Editing a minibinder against a DUF448 domain-containing protein

The target is a DUF448 domain-containing protein from Actinomycetota.

Target sequence: MNPIRSCIGCRKRENPTMLLRVVCVEGKLFPDPRAIAPGRGAWVHQKCAGKAVEHGSFTRAYRCGAQCDGSELLHYINEMDAKDMKLK

Starting binder sequence: PPPLSLANRMIVMMAADIIRRRRAQGGVSPEDIERLYQRKIRELMRKAGLSEADAKLRLDALL

This is the structural model for those sequences.
């Protein structure tokens, strides 16, 4: 049985397969979709990630000191939301 | 080639994941996958400071 995780954005408890793992490396947030990166991870719905970055949820969780840089995470979410049209 | 920082390894892994997911979704021409691949190569060169050859080497290893 896989452990249940809470989305850091909406706090709903979910099977981890419904969530994206996010890790913080040198103050930057990176998606870890295969859940293989070392260290502490937070878990988030794809649809919740933008607000979680905006509201500082990851910054609080990782205790970054300054606001965690969410640009790579948000770029990844945009890429996953994009279909064929943005590949041009 | 020099070893990548953890941050740069995450960037390469993310690029590979996007390409793999797009191929798996279907409905994508080989031409579209090639354009995506080349765009990711340019992103790796810019974000991780890799030469074009090194970016291809590392990305291909994950595809």
């Amino acid at each position: 049985m896989n452990p249940i995780r809470s989305c850091i954005g909406c706090r709903k408890r979910e099977n981890p397969t419904m969530l994206l793992r996010v890790v913080c490396v040198e103050g930057k947030l990176f998606p870890d979709p295969r859940a293989i990166a070392p260290g502490r991870g937070a878990w988030v719905h794809q649809k919740c990630a933008g607000k979680a970055v905006e509201h500082g949820s990851f910054t609080r969780a990782y205790r970054c000191g300054a606001q965690c840089d969410g640009s790579e995470l948000l770029h990844y979410i945009n890429e996953m939301d994009a279909k064929d049209m943005k590949l041009k | 080639p020099p070893p990548l920082s953890l941050a740069n390894r995450m960037i390469v892994m993310m690029a590979a994941d996007i390409i793999r997911r797009r191929r798996a979704q279907g409905g994508v021409s080989p031409e579209d996958i090639e354009r995506l691949y080349q765009r990711k190569i340019r992103e790796l060169m810019r974000k991780a400071g890799l030469s074009e050859a090194d970016a291809k080497l590392r990305l291909d290893a994950l595809l």

All structures here are predictions, and each binding outcome is computed from the modelled interface rather than measured.

The first variant, M14F/R39H, has far weaker predicted binding than the starting binder, which remains the working design. On the binder's first helix, M14 lies against target F30, P31, E72 and Y76; on its second, R39 forms a salt bridge with target E79. The variant cannot be placed reliably on the target. A rigid ring may crowd position 14, but its effect is inseparable from that of the lost charge.

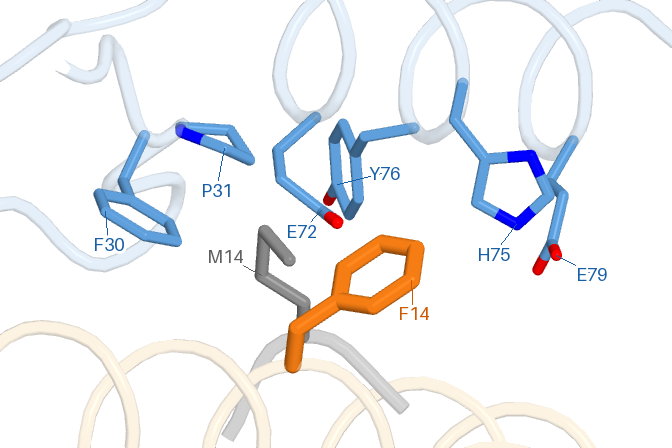
M14F near target F30, P31, E72 and Y76, with the old side chain gray, the new one orange and target residues blue. These views use one predicted model apiece and draw its polar contacts as dashes; some don't hold up in repeat predictions, and the text doesn't count them.

R39D/K40L also sharply decreases predicted affinity and is dropped. Both original side chains form salt bridges with target E79, and the variant has no dependable bound model. Replacing two positive charges with an acid and a hydrocarbon plausibly makes the second helix a poor partner for that glutamate.

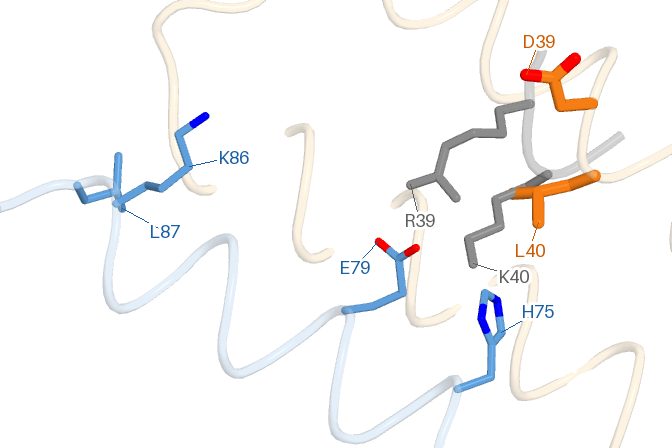
R39D/K40L with target H75, E79, K86 and L87.

With A7W/M14Y, predicted binding is much weaker. Binder A7 and M14 both touch target F30 from the first helix. The new contacts are uncertain, but two large rings may prevent this helix from settling against the target.

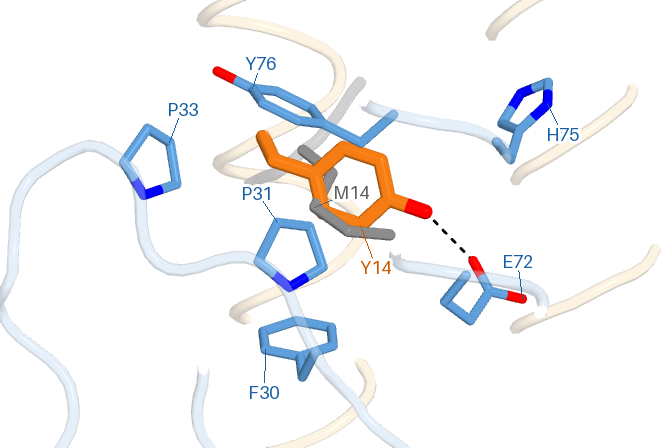
M14Y with target F30, P31, E72 and Y76.

D17W causes a large decrease in predicted affinity. Binder D17 rests against target P33 and hydrogen-bonds to target Y76. No trustworthy complex emerges with tryptophan, which is probably too bulky here and cannot accept a hydrogen bond as a carboxylate does.

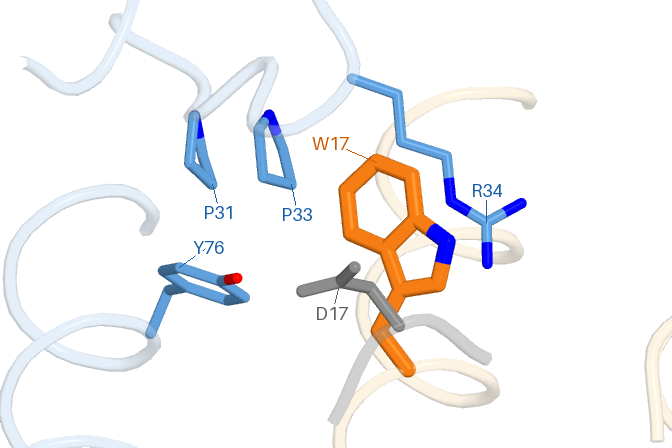
D17W with target P31, P33, R34 and Y76.

R21Q/E43D leaves predicted binding about the same and is not kept. Binder R21 only grazes target P33 and Y76, whereas Q21 contacts target M80. Shortening binder E43 withdraws a negative charge from target E79, and binder K40 gains a hydrogen bond to target H75. These apparently helpful changes bring no net benefit.

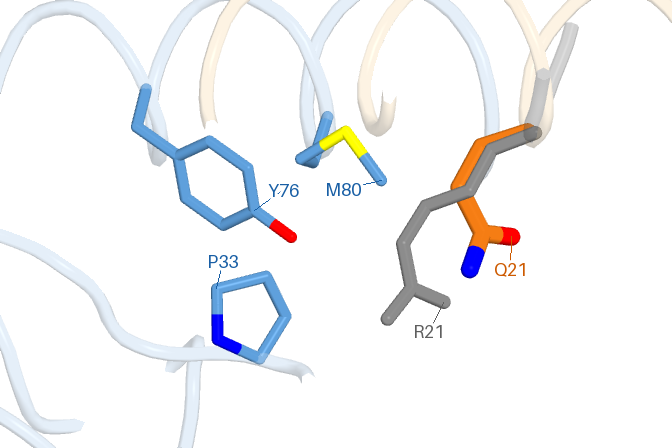
R21Q with target P33, Y76 and M80.

Predicted affinity is essentially unchanged by A7P, so alanine stays. Proline retains the contact with target F30 and adds one with V25. Its position near the start of the binder's first helix may explain why a residue that often breaks helices is tolerated.

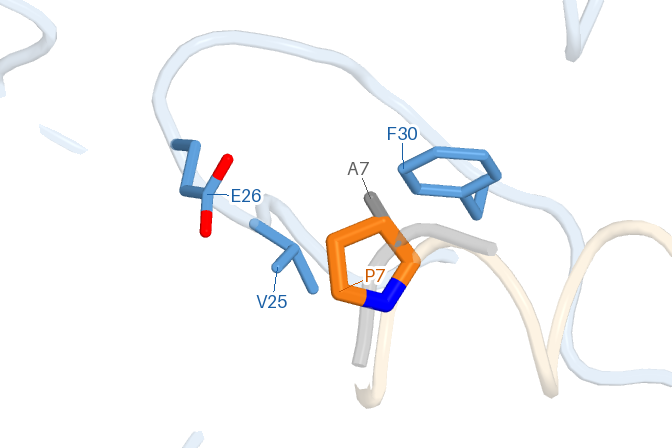
A7P with target V25, E26 and F30.

M10L/K47R makes no appreciable difference to predicted binding and is set aside. On the first helix, leucine keeps methionine's contacts with target F30 and D32 while exchanging A37 for I36. On the second, arginine preserves lysine's salt bridge to target E72. Both edits conserve the local chemistry.

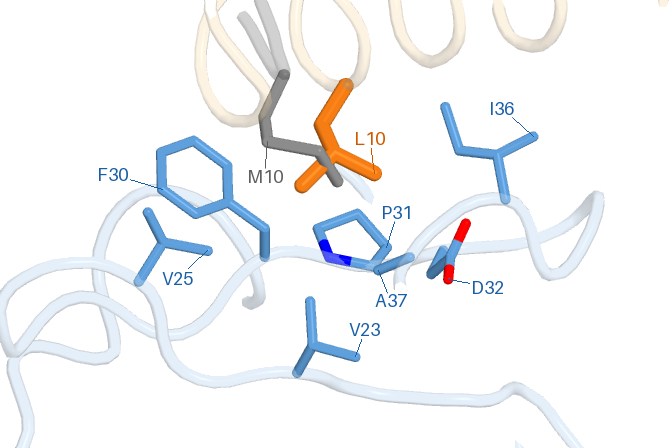
M10L with target F30, D32, I36 and A37.

After I11M, predicted affinity again holds level, and the working design stands. Either hydrophobic side chain lies against target F30, suggesting that this contact does not depend on isoleucine's exact shape.

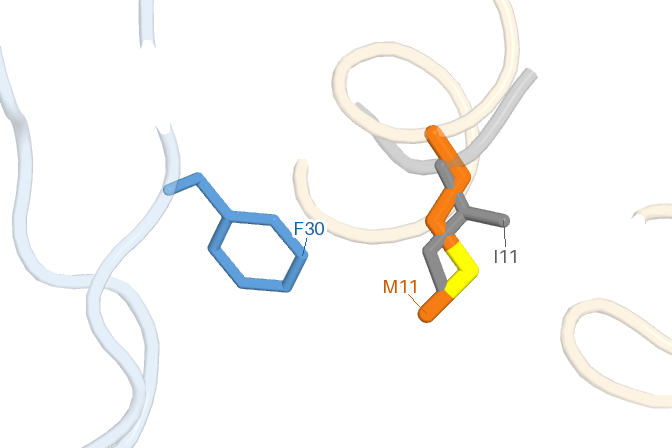
I11M beside target F30.

M13H/R20E gives stronger predicted binding and becomes the working design. Histidine touches target I36 as methionine does, and binder M10 now reaches I36 too. Farther along the first helix, R20 holds a positive charge near target R34, while its replacement E20 offers the opposite charge, though with only a glancing contact. Relief of repulsion is a reasonable explanation, but neither edit is tested alone.

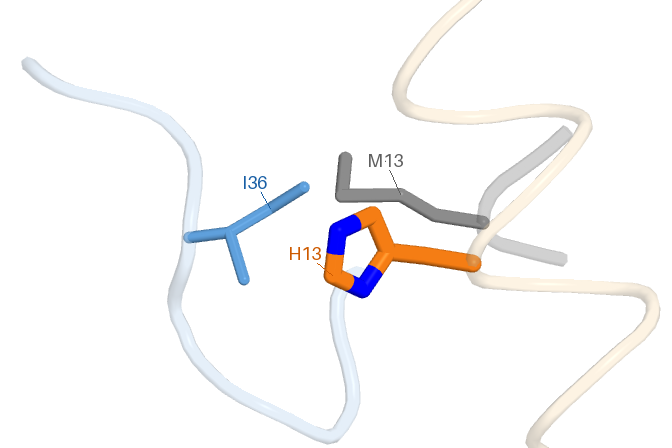
M13H beside target I36.

Predicted affinity decreases with L6E/E43Q, which is discarded. Early in the first helix, binder L6 contacts target V25 and A37; E6 keeps only V25, and binder M10 loses target I36. Q43 removes a like charge near target E79, which ought to help, so the likelier cost is placing an acid against a nonpolar patch.

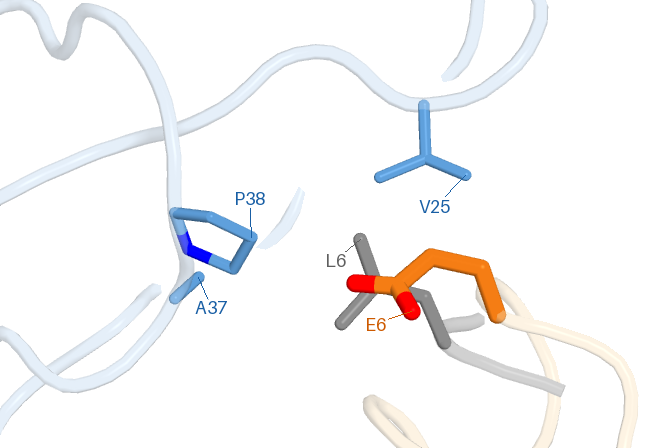
L6E with target V25, A37 and P38.

Q25E/R39Y is predicted to bind about as strongly as the working design and is not adopted. Binder position 25 goes from no consistent contact to brushing target K83. Y39 gives up the salt bridge to target E79, while binder E43 gains a hydrogen bond to target H75. The bridge from R39 thus seems dispensable, at least in this setting.

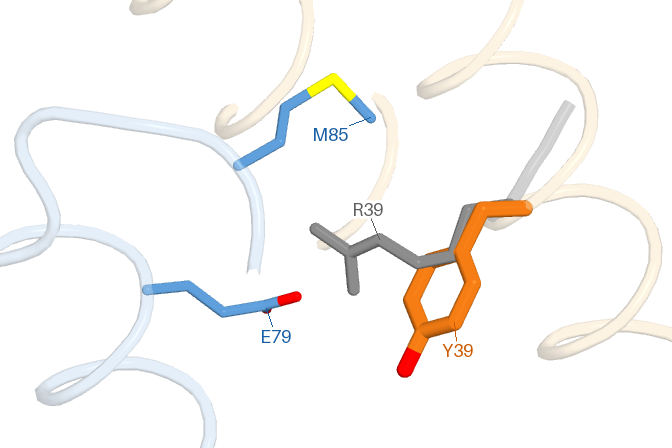
R39Y with target E79 and M85.

M10F/K47E makes predicted binding far weaker. Phenylalanine keeps methionine's contacts and adds target V23 and V25, but E47 turns a salt bridge with target E72 into a meeting of two acids. That repulsion may outweigh the added nonpolar contact, although the ring could also fit poorly.

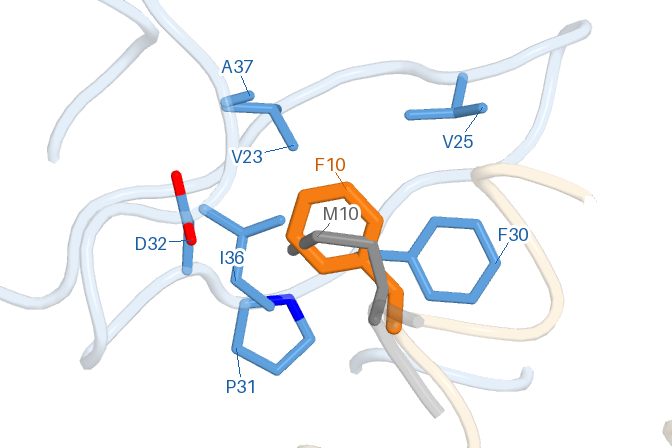
M10F with target V23, V25, F30, D32, I36 and A37.

D17E/D32E has little effect on predicted affinity and is not carried forward. The longer acid at binder position 17 still touches target P33 and Y76, trading the hydrogen bond to Y76 for a salt bridge to target R34, perhaps an even exchange. On the second helix, binder position 32 loses only a marginal contact with target L87.

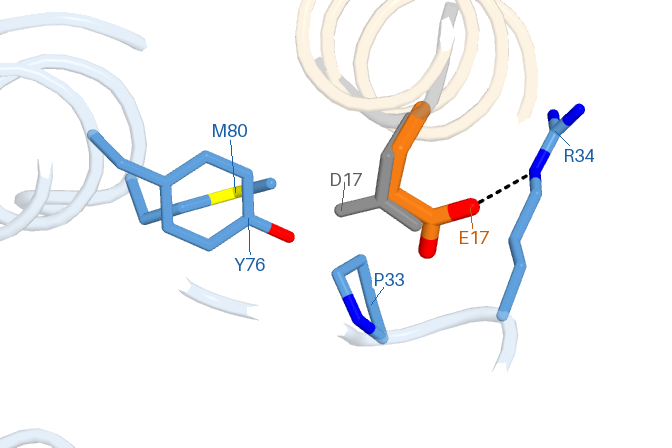
D17E with target P33, R34 and Y76.

With M10L/A48V, predicted affinity increases, and both edits enter the working design. Binder L10 retains target F30, D32 and I36 and reaches V23 in place of A37, while binder H13 gains contact with target R34. Position 48, on the binder's second helix, has no persistent target contact before or after. Leucine may fit better, but it gives no gain in the earlier M10L/K47R, so valine or the surrounding sequence may matter.

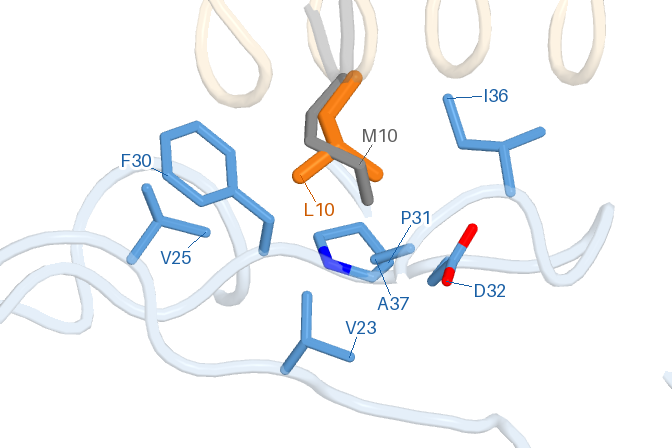
M10L with target V23, F30, D32 and I36.

L10I weakens predicted binding, and leucine stays. Isoleucine holds on to target F30 and I36 but loses V23 and D32. Since the two side chains are the same size, shape is the probable cause: branching next to the backbone seems to suit this site less well.

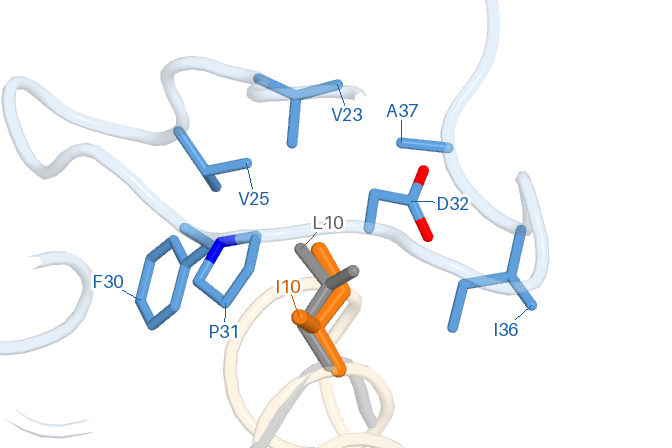
L10I with target V23, F30, D32 and I36.

M14A strengthens predicted binding and joins the working design. Methionine lies against target P31, E72 and Y76, whereas alanine only skims P31 and Y76; elsewhere, binder E43 gains a hydrogen bond to target H75. The reduced contact does not itself explain the gain. A small side chain may let the helices seat more comfortably, consistent with the poor showing of both variants with a ring here.

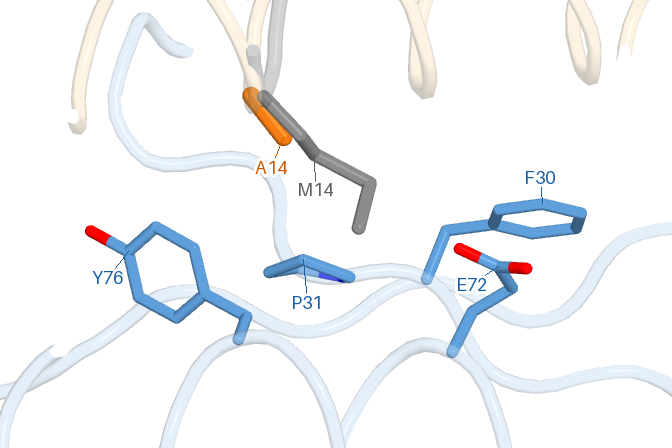
M14A with target F30, P31, E72 and Y76.

Predicted affinity falls steeply with L36R. Binder L36, on the second helix, scarcely reaches target E79, and the variant has no reliable bound arrangement. The contacts do not account for so large a loss; leucine may instead support the binder's own fold.

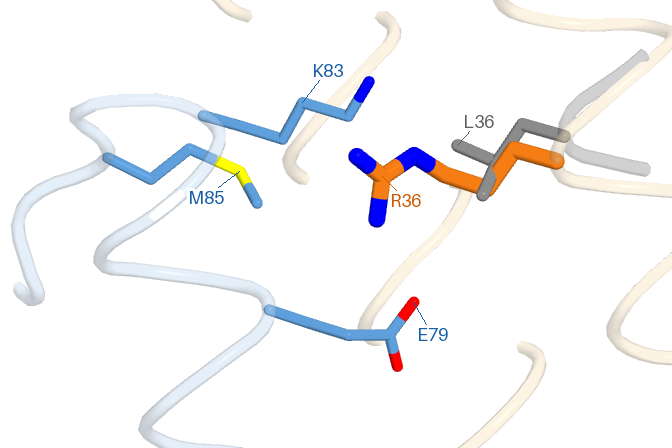
L36R laid onto the earlier design's pose, with target E79, K83 and M85.

For D17T/E20K, predicted binding is weaker, and neither edit is kept. Binder T17 touches target P33 and Y76 but lacks aspartate's hydrogen bond to Y76. Binder E20, which by now forms a salt bridge with target R34, gives way to a like charge. Contacts with target V23 and M85 are also lost. Either edit could contribute, and the result agrees with a preference for an acid opposite R34.

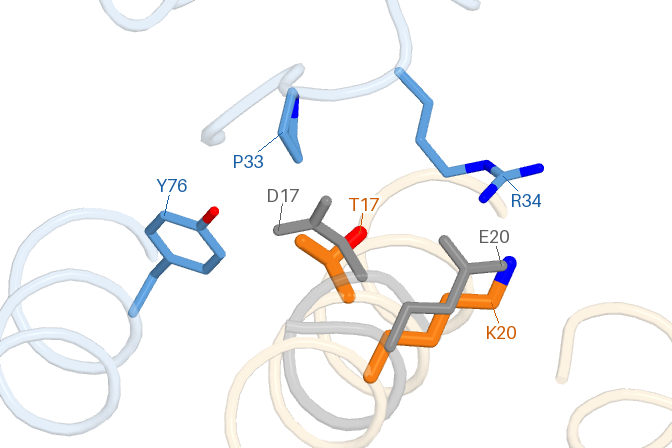
D17T/E20K with target P33, R34 and Y76.

L36Y greatly decreases predicted affinity and is rejected. Leucine has only its faint contact with target E79 to lose, and the variant's placement is too uncertain to interpret. With both arginine and tyrosine faring badly, this binder position may need a compact aliphatic side chain to hold the helices together.

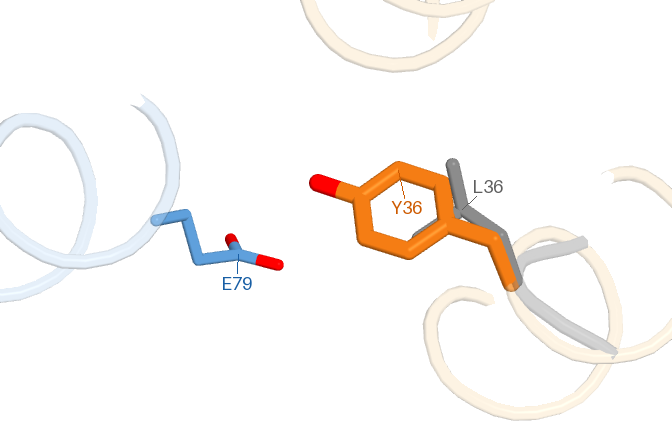
L36Y laid onto the earlier design's pose, with target E79.

The best design overall carries M10L/M13H/M14A/R20E/A48V. Its predicted binding is far stronger than that of the starting binder, and its interface is modelled with confidence.

Final binder sequence: PPPLSLANRLIVHAAADIIERRRAQGGVSPEDIERLYQRKIRELMRKVGLSEADAKLRLDALL

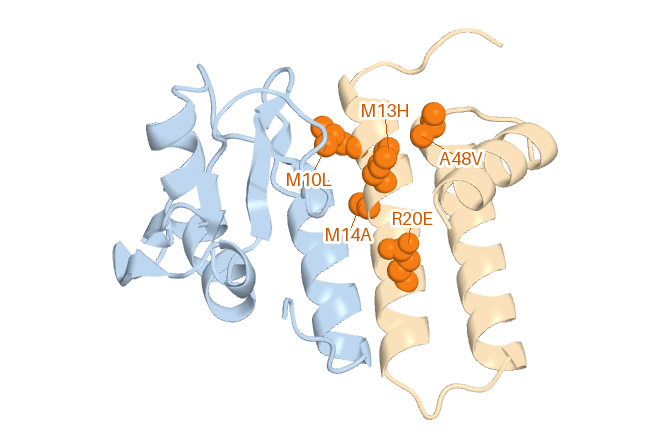
The final complex, with the target pale blue, the binder pale orange and the side chains of M10L/M13H/M14A/R20E/A48V as orange spheres.

The predictions favor a binder whose first helix carries most of the interface. Nonpolar side chains at binder positions 6, 7, 10 and 11 cover the target surface around V23, V25 and F30, with leucine preferred to isoleucine at 10, and alanine preferred to methionine at nearby 14. Acids suit positions 17 and 20, facing target Y76 and R34. Binder H13, against target R34 and I36, and V48 both belong to favorable pairs of edits, though their separate value is unknown. In the final model, binder I18, R21 and Q25 extend the interface to target M85 and its neighbors.

On the second helix, the predictions favor keeping leucine at 36 and positive charges at 40 and 47, opposite target E79 and E72, although the evidence for those charges comes from paired edits. They argue against tryptophan at 17 and arginine or tyrosine at 36 and, less directly, against rings at 14, a positive charge at 20, and acids at 6, 39 or 47.